Target, a ferredoxin from Ignavibacteriota (possibly one domain of the protein): MPWIITRLCADCQDTACVKVCPVDCIYGLTVDDSNYRKQLFIHPEECINCAACEPECPWGAIFEDAATPEIFKEDIEINAKIFEAHPKEEFTTTPEPIKTHPSPEEIEENYKKWGYQK

Starting design, a 94-residue minibinder: GREERRRRYRIRRLIEADERALEILETSDDYDEELREMEREYRELAEESGPEDISDRIAANLARGIRDKLREGVAREKFIRALRRSIRDMREEL

Structure prediction before any mutation:
């Protein structure tokens, strides 16, 4: 399994990960669908497992599937299913950032929001 | 400052890896073998770099990942286009 973006990205979307993906496989959904959080997703079939994206996320939202925290295990399936649920035309590889350069306090607040202990 | 210099250094190393992969795909008659050699070279460097500096491991993974996808039948041109964009975007971060 490739790398995935967890709900730690929800409503944060720094987008630095997009800039370092050598194969442009990190996407934002461009249409509204309440079944999916507003975050970025890595296409599991396009990802080449280079790990370049992981250190770029200030929110710490990106994990290899095998290292994904137990509380976020559902996010592995969600990252794959969104690409089955929507045609490629409904995705962009140039998503708009939402919250860039978060402070340590903002990062901790986001962790608490999702019950995550790093 | 020091943090900014480390960030710029890492970005330059990632650009170099992307540029090498791009040149291989654009110009090499035997890109499969050259990507394998790129992976080998960077994997050896990564063993010497230690766990904090992951740039060489990323470069090795890049070469291996592109090679694997090409062997699976993904069009070479997709990677050429994506690498060009990646390089441009990273240069804008410098």
């Amino acid at each position: 399994m490739p790398w995935i973006i967890t709900r730690l990205c929800a409503d944060c979307q720094d987008t630095a990960c997009v800039k370092v993906c050598p194969v442009d496989c990190i996407y934002g959904l461009t249409v509204d669908d309440s079944n999916y959080r507003k975050q970025l997703f890595i296409h599991p079939e396009e990802c080449i497992n280079c790990a370049a994206c992981e250190p770029e996320c200030p929110w710490g939202a990106i994990f290899e599937d095998a290292a994904t925290p137990e509380i976020f295990k559902e996010d592995i399936e969600i990252n794959a299913k969104i690409f089955e649920a929507h045609p490629k035309e409904e995705f962009t590889t140039t998503p708009e950032p939402i919250k860039t350069h978060p402070s340590p306090e903002e990062i901790e607040e986001n962790y608490k929001k999702w019950g995550y202990q790093k | 400052g020091r943090e900014e210099r480390r960030r710029r250094y890492r970005i330059r190393r990632l650009i170099e890896a992307d540029e090498r992969a791009l040149e291989i795909l654009e110009t090499s008659d035997d890109y499969d073998e050259e990507l394998r050699e790129m992976e080998r070279e960077y994997r050896e460097l990564a063993e010497e770099s230690g766990p904090e500096d992951i740039s060489d491991r990323i470069a090795a993974n890049l070469a291996r990942g592109i090679r694997d996808k090409l062997r699976e039948g993904v069009a070479r041109e997709k990677f050429i286009r994506a690498l060009r964009r990646s390089i441009r975007d990273m240069r804008e971060e410098l």

The site comprised target residues V18 to D24, E45 to A52, P55 and E56, mostly in loops, with nonpolar side chains bordered by charged ones. From binder helix 1, R10 formed a salt bridge with target E56. Helix 3 laid I54, I58, L62 and K69 against target P55, A52, P22 and I48, respectively, while helix 4 covered K19, V20, V23 and D24. All structures and binding effects described here were computed, not measured. Each candidate was made from, and compared with, the best design up to that point, called the template. Mutations always refer to the binder.

L62F/R85S/E93D gave a large predicted gain and became the template. F62 kept the contact with target P22, and D93 kept the salt bridge to K19. S85 gave up the arginine's bonds to target D24 and T93 and only grazed D24. Elsewhere, binder R7, R10 and I58 gained contacts with target E56, P55 and A51, while N61 lost a backbone hydrogen bond to C50. An aromatic ring can stack well on proline, but this candidate alone could not assign the gain to any one mutation.

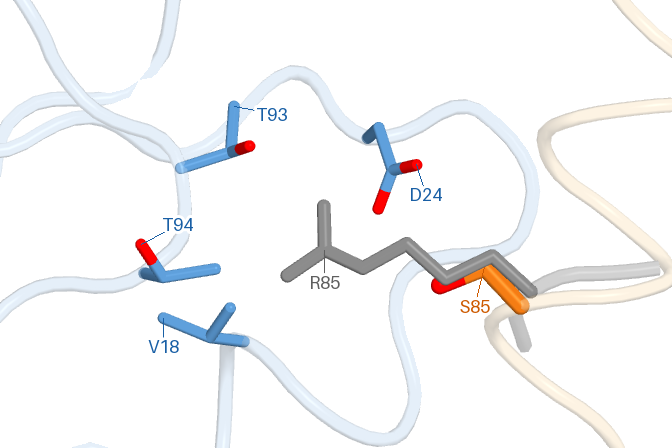
R85S near target V18, D24, T93 and T94, with the old side chain in gray, the new one in orange and target residues in blue. Throughout, dashed lines are the polar contacts of just the one model drawn; the description keeps to bonds found in a majority of the models.

R10I ranked far worse. The arginine had lain against target P55 and paired with E56, whereas isoleucine made no lasting contact. This acidic edge of the site appeared to need a long, positively charged partner.

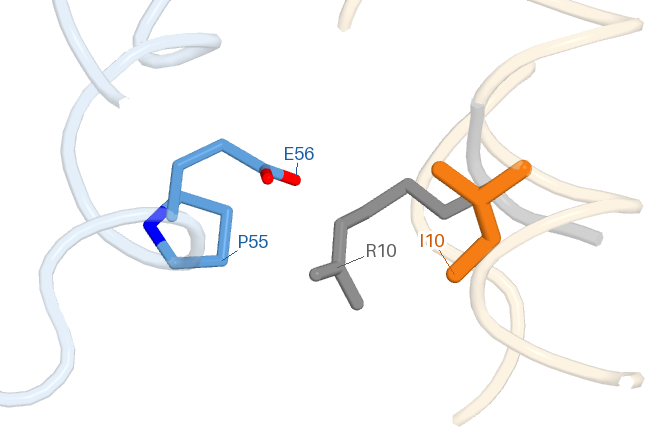
R10I with target P55 and E56.

L14F left predicted binding essentially unchanged and was not kept. The phenylalanine in helix 1 retained the leucine's contact with target V20 and also reached A52, so the larger ring fitted without evident benefit.

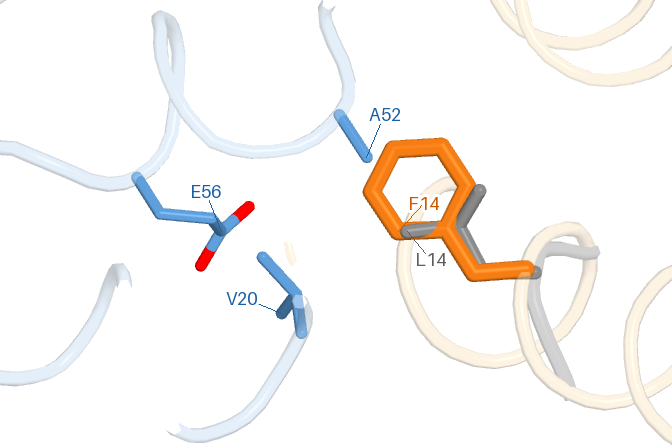
L14F with target V20, A52 and E56.

With F62Q, the modelled interaction became much weaker. The binder could no longer be placed reliably on the target. Replacing the ring that covered target P22 with a polar amide probably removed a central hydrophobic contact.

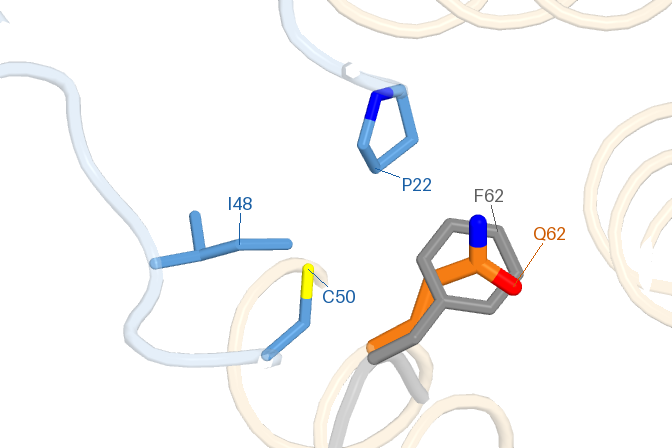
F62Q overlaid on the template's pose, with target P22, I48 and C50.

M90I was predicted to weaken binding sharply. Methionine in helix 4 had rested on target V20, and the variant had no well-defined binding mode. Since both residues are nonpolar, shape was the likelier cause: isoleucine branches next to the backbone and lacks methionine's reach and flexibility.

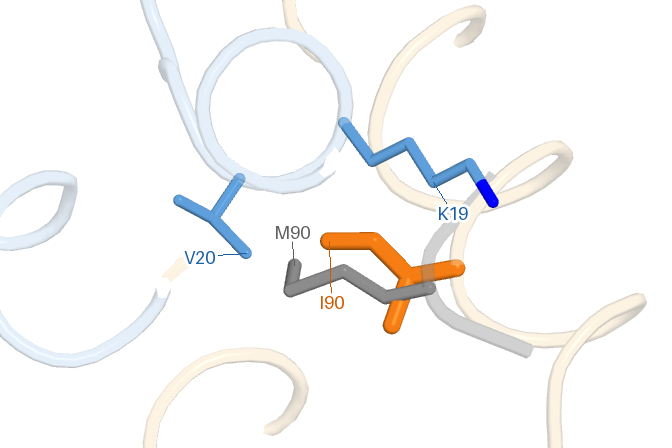
M90I overlaid on the template's pose, with target K19 and V20.

S85R ranked better and was carried forward. Where serine had only brushed target D24, the restored arginine formed a salt bridge with it and hydrogen-bonded to the backbone of V18, K19 and C21, rather than to T93 as at the start. Its guanidinium group suited this cluster of oxygen atoms, which apparently outweighed the loss of the binder's R7 bridge to target E56.

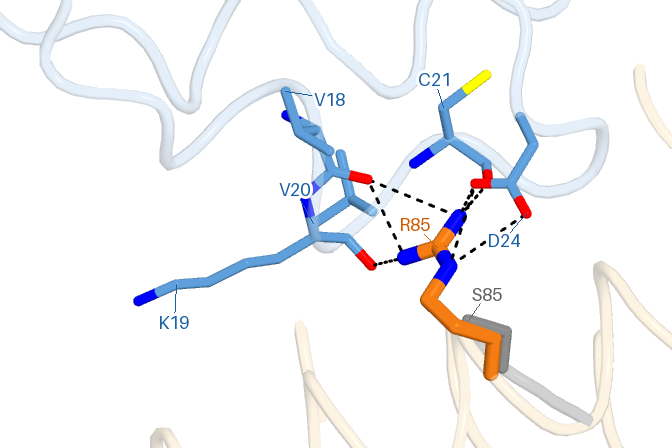
S85R with target V18, K19, V20, C21 and D24.

R85I produced a predicted loss. Isoleucine made only marginal contact with target D24, the backbone hydrogen bonds disappeared, and binder A82 also lost contact with D24. Like serine, it lacked the length and charge that this polar patch seemed to reward.

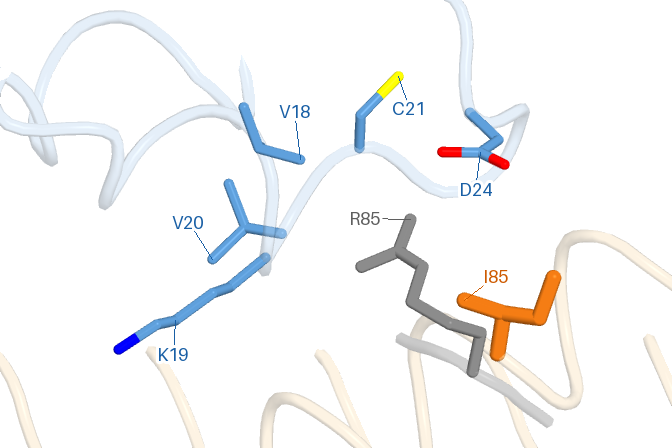
R85I with target V18, K19, V20, C21 and D24.

A21V ranked far below the template. Neither residue at this helix 1 position touched the target consistently, yet the binder adopted a different pose. The contacts did not explain the result, although the bulkier valine may have disturbed packing between the binder's helices.

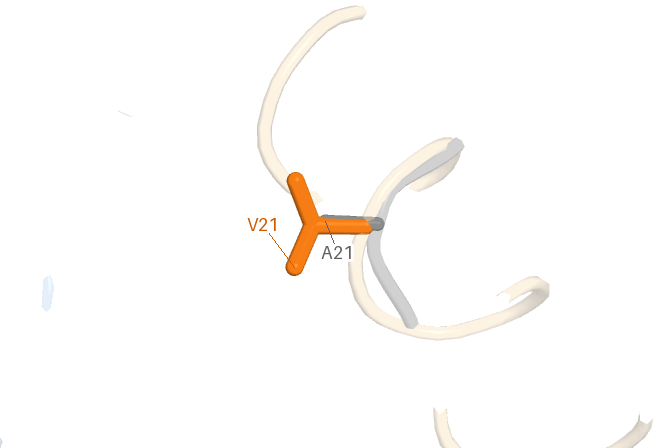
A21V, with the template overlaid on the new pose and no target residue near enough to draw.

F62Y/G65E/F79I was predicted to diminish binding greatly, and no reliable pose emerged. In the template, F62 covered target P22, G65 lay just within reach of I48, and F79 rested on V23. An added hydroxyl, a charged side chain in the space left by glycine, or the loss of an aromatic ring could each have been responsible.

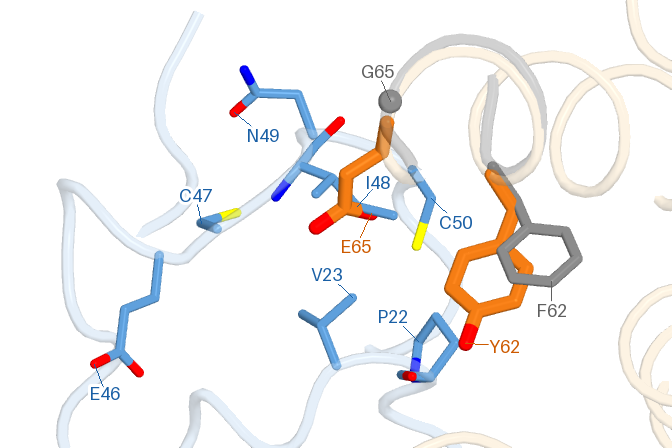
F62Y and G65E overlaid on the template's pose, with target P22, V23 and E46 to C50.

A82S was predicted to boost binding and entered the template. Serine preserved the alanine's packing against target V23 and D24 and added a hydrogen bond to the backbone of P22. Binder R10 also gained one to the backbone of target P55. The hydroxyl probably helped by satisfying a loop carbonyl while adding little bulk.

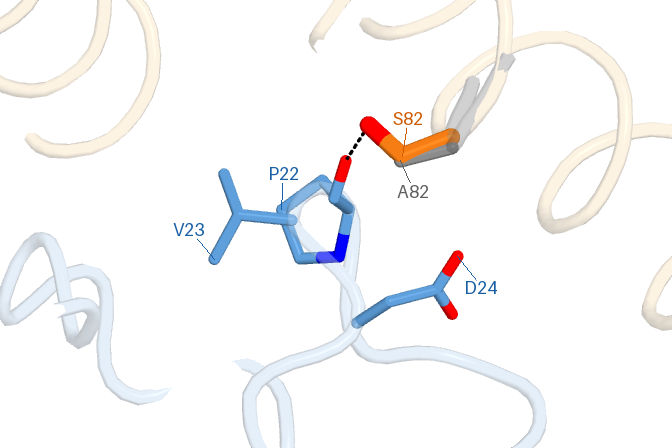
A82S with target P22, V23 and D24.

R10L/I66L/R85F brought a large predicted loss, leaving the binder without a dependable pose. It removed the arginines that had engaged target E56, D24 and the nearby backbone, and altered a residue that only skimmed I48. The earlier single substitutions at 10 and 85 made the arginines likely causes, though the effect of I66L could not be separated.

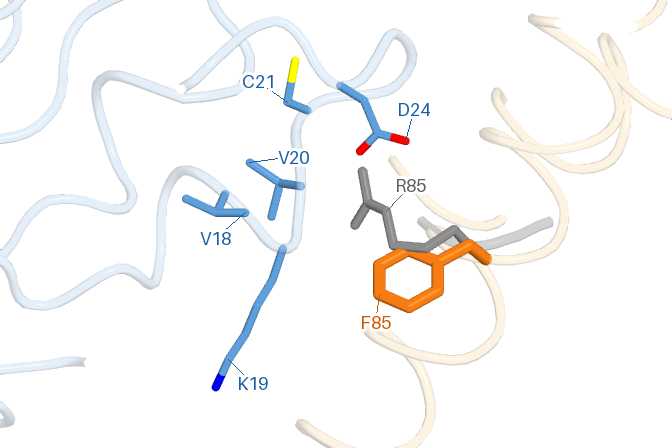
R85F overlaid on the template's pose, with target V18, K19, V20, C21 and D24.

D93E ranked level with the template, which was retained. Glutamate kept the salt bridge to target K19 and also packed against it. Binder R7 regained its bridge to target E56, while I54 lost contact with P55 and S86 lost a backbone hydrogen bond to K19. Either acid appeared adequate opposite the lysine.

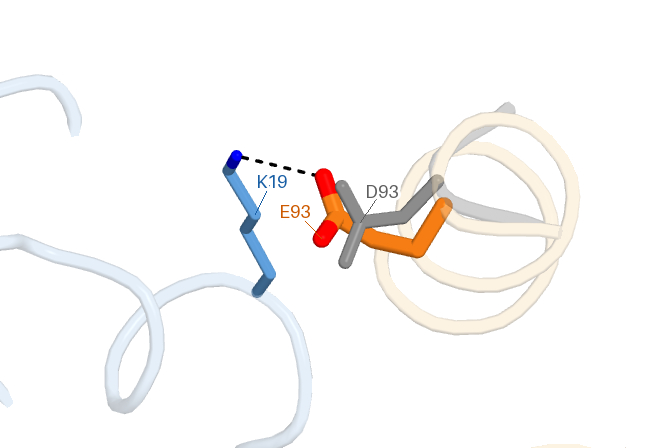
D93E with target K19.

I11Y made the modelled interaction far weaker. Isoleucine had lightly touched target V20 and E56, whereas tyrosine grazed N49 instead. Binder R10 lost its hydrogen bond to target P55, and I54 its packing there. The large ring may have shifted the binder away from its original seat.

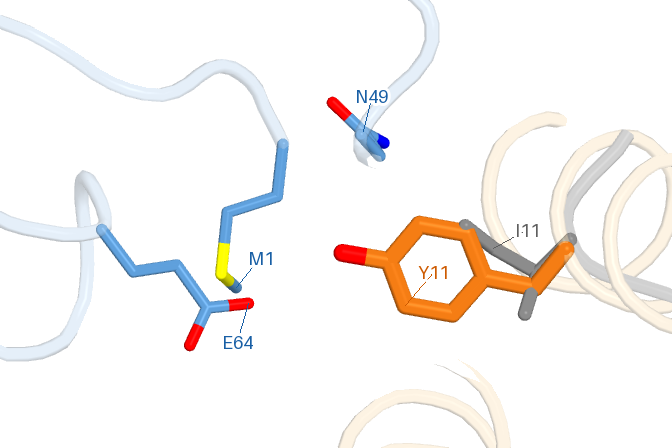
I11Y, with the template overlaid on the new pose, and target M1, N49 and E64.

M90E had little predicted effect and was not adopted. Despite its charge, glutamate lay against target V20 as methionine had. Set beside M90I, this suggested that a flexible side chain, unbranched near the backbone, mattered more here than hydrophobicity.

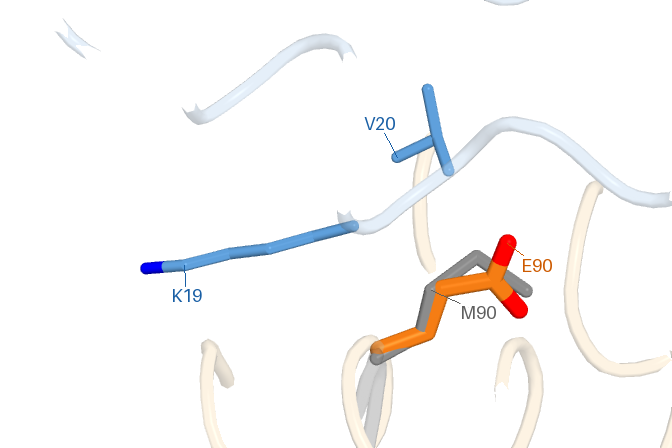
M90E with target K19 and V20.

For I66Q, the predicted loss was large. The isoleucine in helix 3 had made only slight contact with target I48, yet the variant could not be positioned with confidence. So small a contact did not account for this, and I66 may instead have supported the binder's own hydrophobic core.

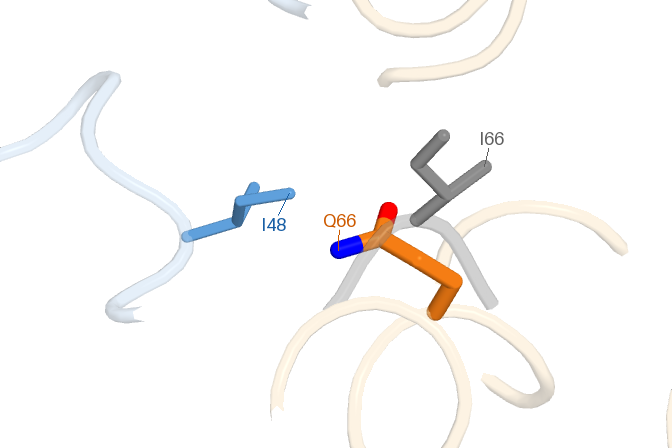
I66Q overlaid on the template's pose, with target I48.

F62L/S86K/D89R ranked worse. L62 still touched target P22, but R89 lost the aspartate's contact with K19, possibly through charge repulsion. K86 exchanged the serine's backbone hydrogen bond to target K19 for one to V18, packed against C21, P22 and D24, and formed a salt bridge with D24. Meanwhile, binder R85 lost its bonds to V18 and K19 and S82 its contact with D24, although N61 regained its bond to C50. The lysine may have competed with R85, but no single mutation could be blamed.

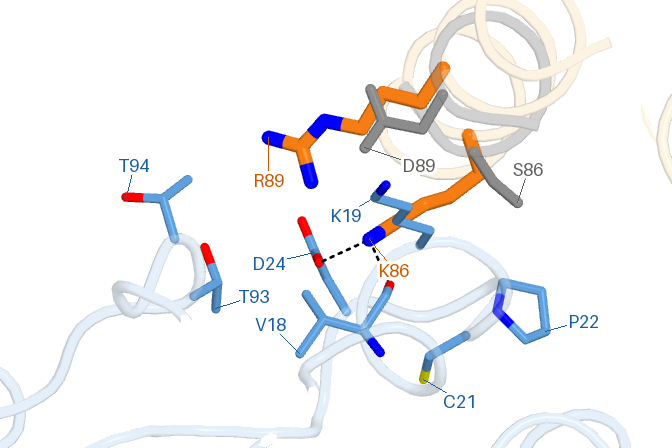
S86K and D89R with target V18, K19, C21, P22, D24, T93 and T94.

I54R/F79M/S86I was predicted to weaken binding markedly. R54 traded packing on target P55 for a salt bridge with E54, M79 stayed on V23, and I86 replaced the hydrogen bond to K19 with packing on C21 and P22. Binder I66 settled against target I48, but S82 lost its packing on V23 and D24, and R85 its bond to V18. Crowding at 86 was again plausible, though not isolated.

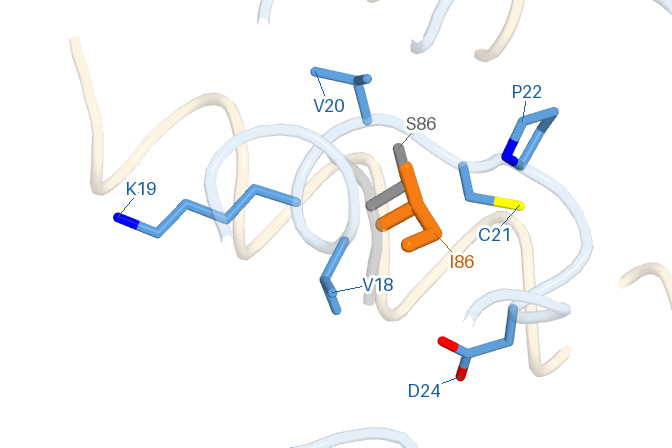
S86I with target V18, K19, V20, C21, P22 and D24.

L14T made no appreciable difference to the ranking, and leucine was kept. Threonine lost the contacts with target V20 and A52. Since both enlarging and shrinking this side chain were tolerated, those contacts seemed peripheral.

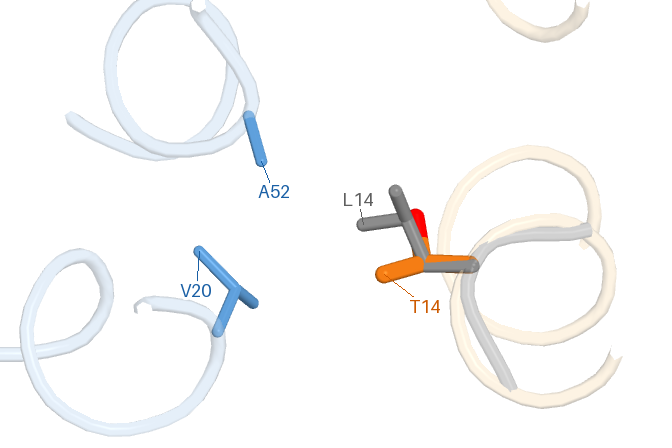
L14T with target V20 and A52.

L83N was likewise neutral in predicted binding and was not taken up. Asparagine only brushed target P22, on which leucine had packed. Binder L14 lost its contacts and R10 its backbone hydrogen bond, while R7 paired with target E56. Position 83 appeared less important than 62 for covering the proline.

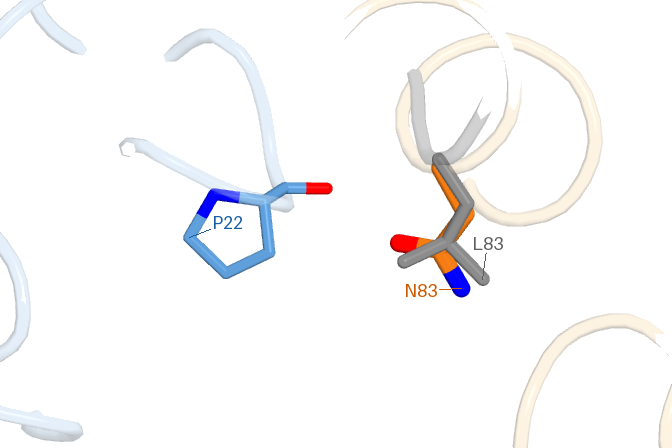
L83N with target P22.

The best design overall carried L62F/A82S/E93D, ranked far better than the start and had a confidently predicted interface. Because restoring R85 helped and reverting D93 changed little, L62F was the likeliest source of the initial gain, although it was never tested alone.

Final sequence: GREERRRRYRIRRLIEADERALEILETSDDYDEELREMEREYRELAEESGPEDISDRIAANFARGIRDKLREGVAREKFIRSLRRSIRDMREDL

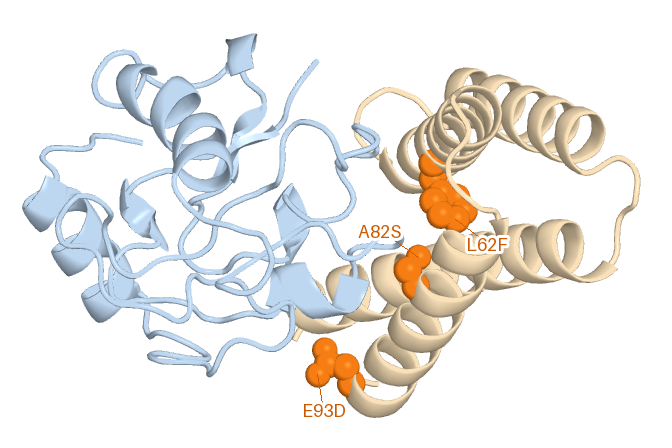
The final complex, with the target in pale blue, the binder in pale orange and side chains that differ from the start as orange spheres.

Overall, the predictions favored a nonpolar center flanked by arginines. Binder position 62 did best with phenylalanine over target P22, accompanied by I54, I58 and F79 on P55, A51 and A52, and V23, although those companions were not varied singly. R10 served target E56 and P55, R85 served D24 and the backbone of V18, K19 and C21, and a small hydroxyl at 82 reached the backbone of P22. Position 90 accepted methionine or glutamate against V20, either acid at 93 paired with K19, and positions 14 and 83 were tolerant. The predictions disfavored replacing either arginine with an uncharged residue, glutamine at 62 or 66, isoleucine at 90, and added bulk at 11 or 21, even though these last positions made little or no target contact. Larger residues at 86 also looked unfavorable, but were seen only alongside other mutations.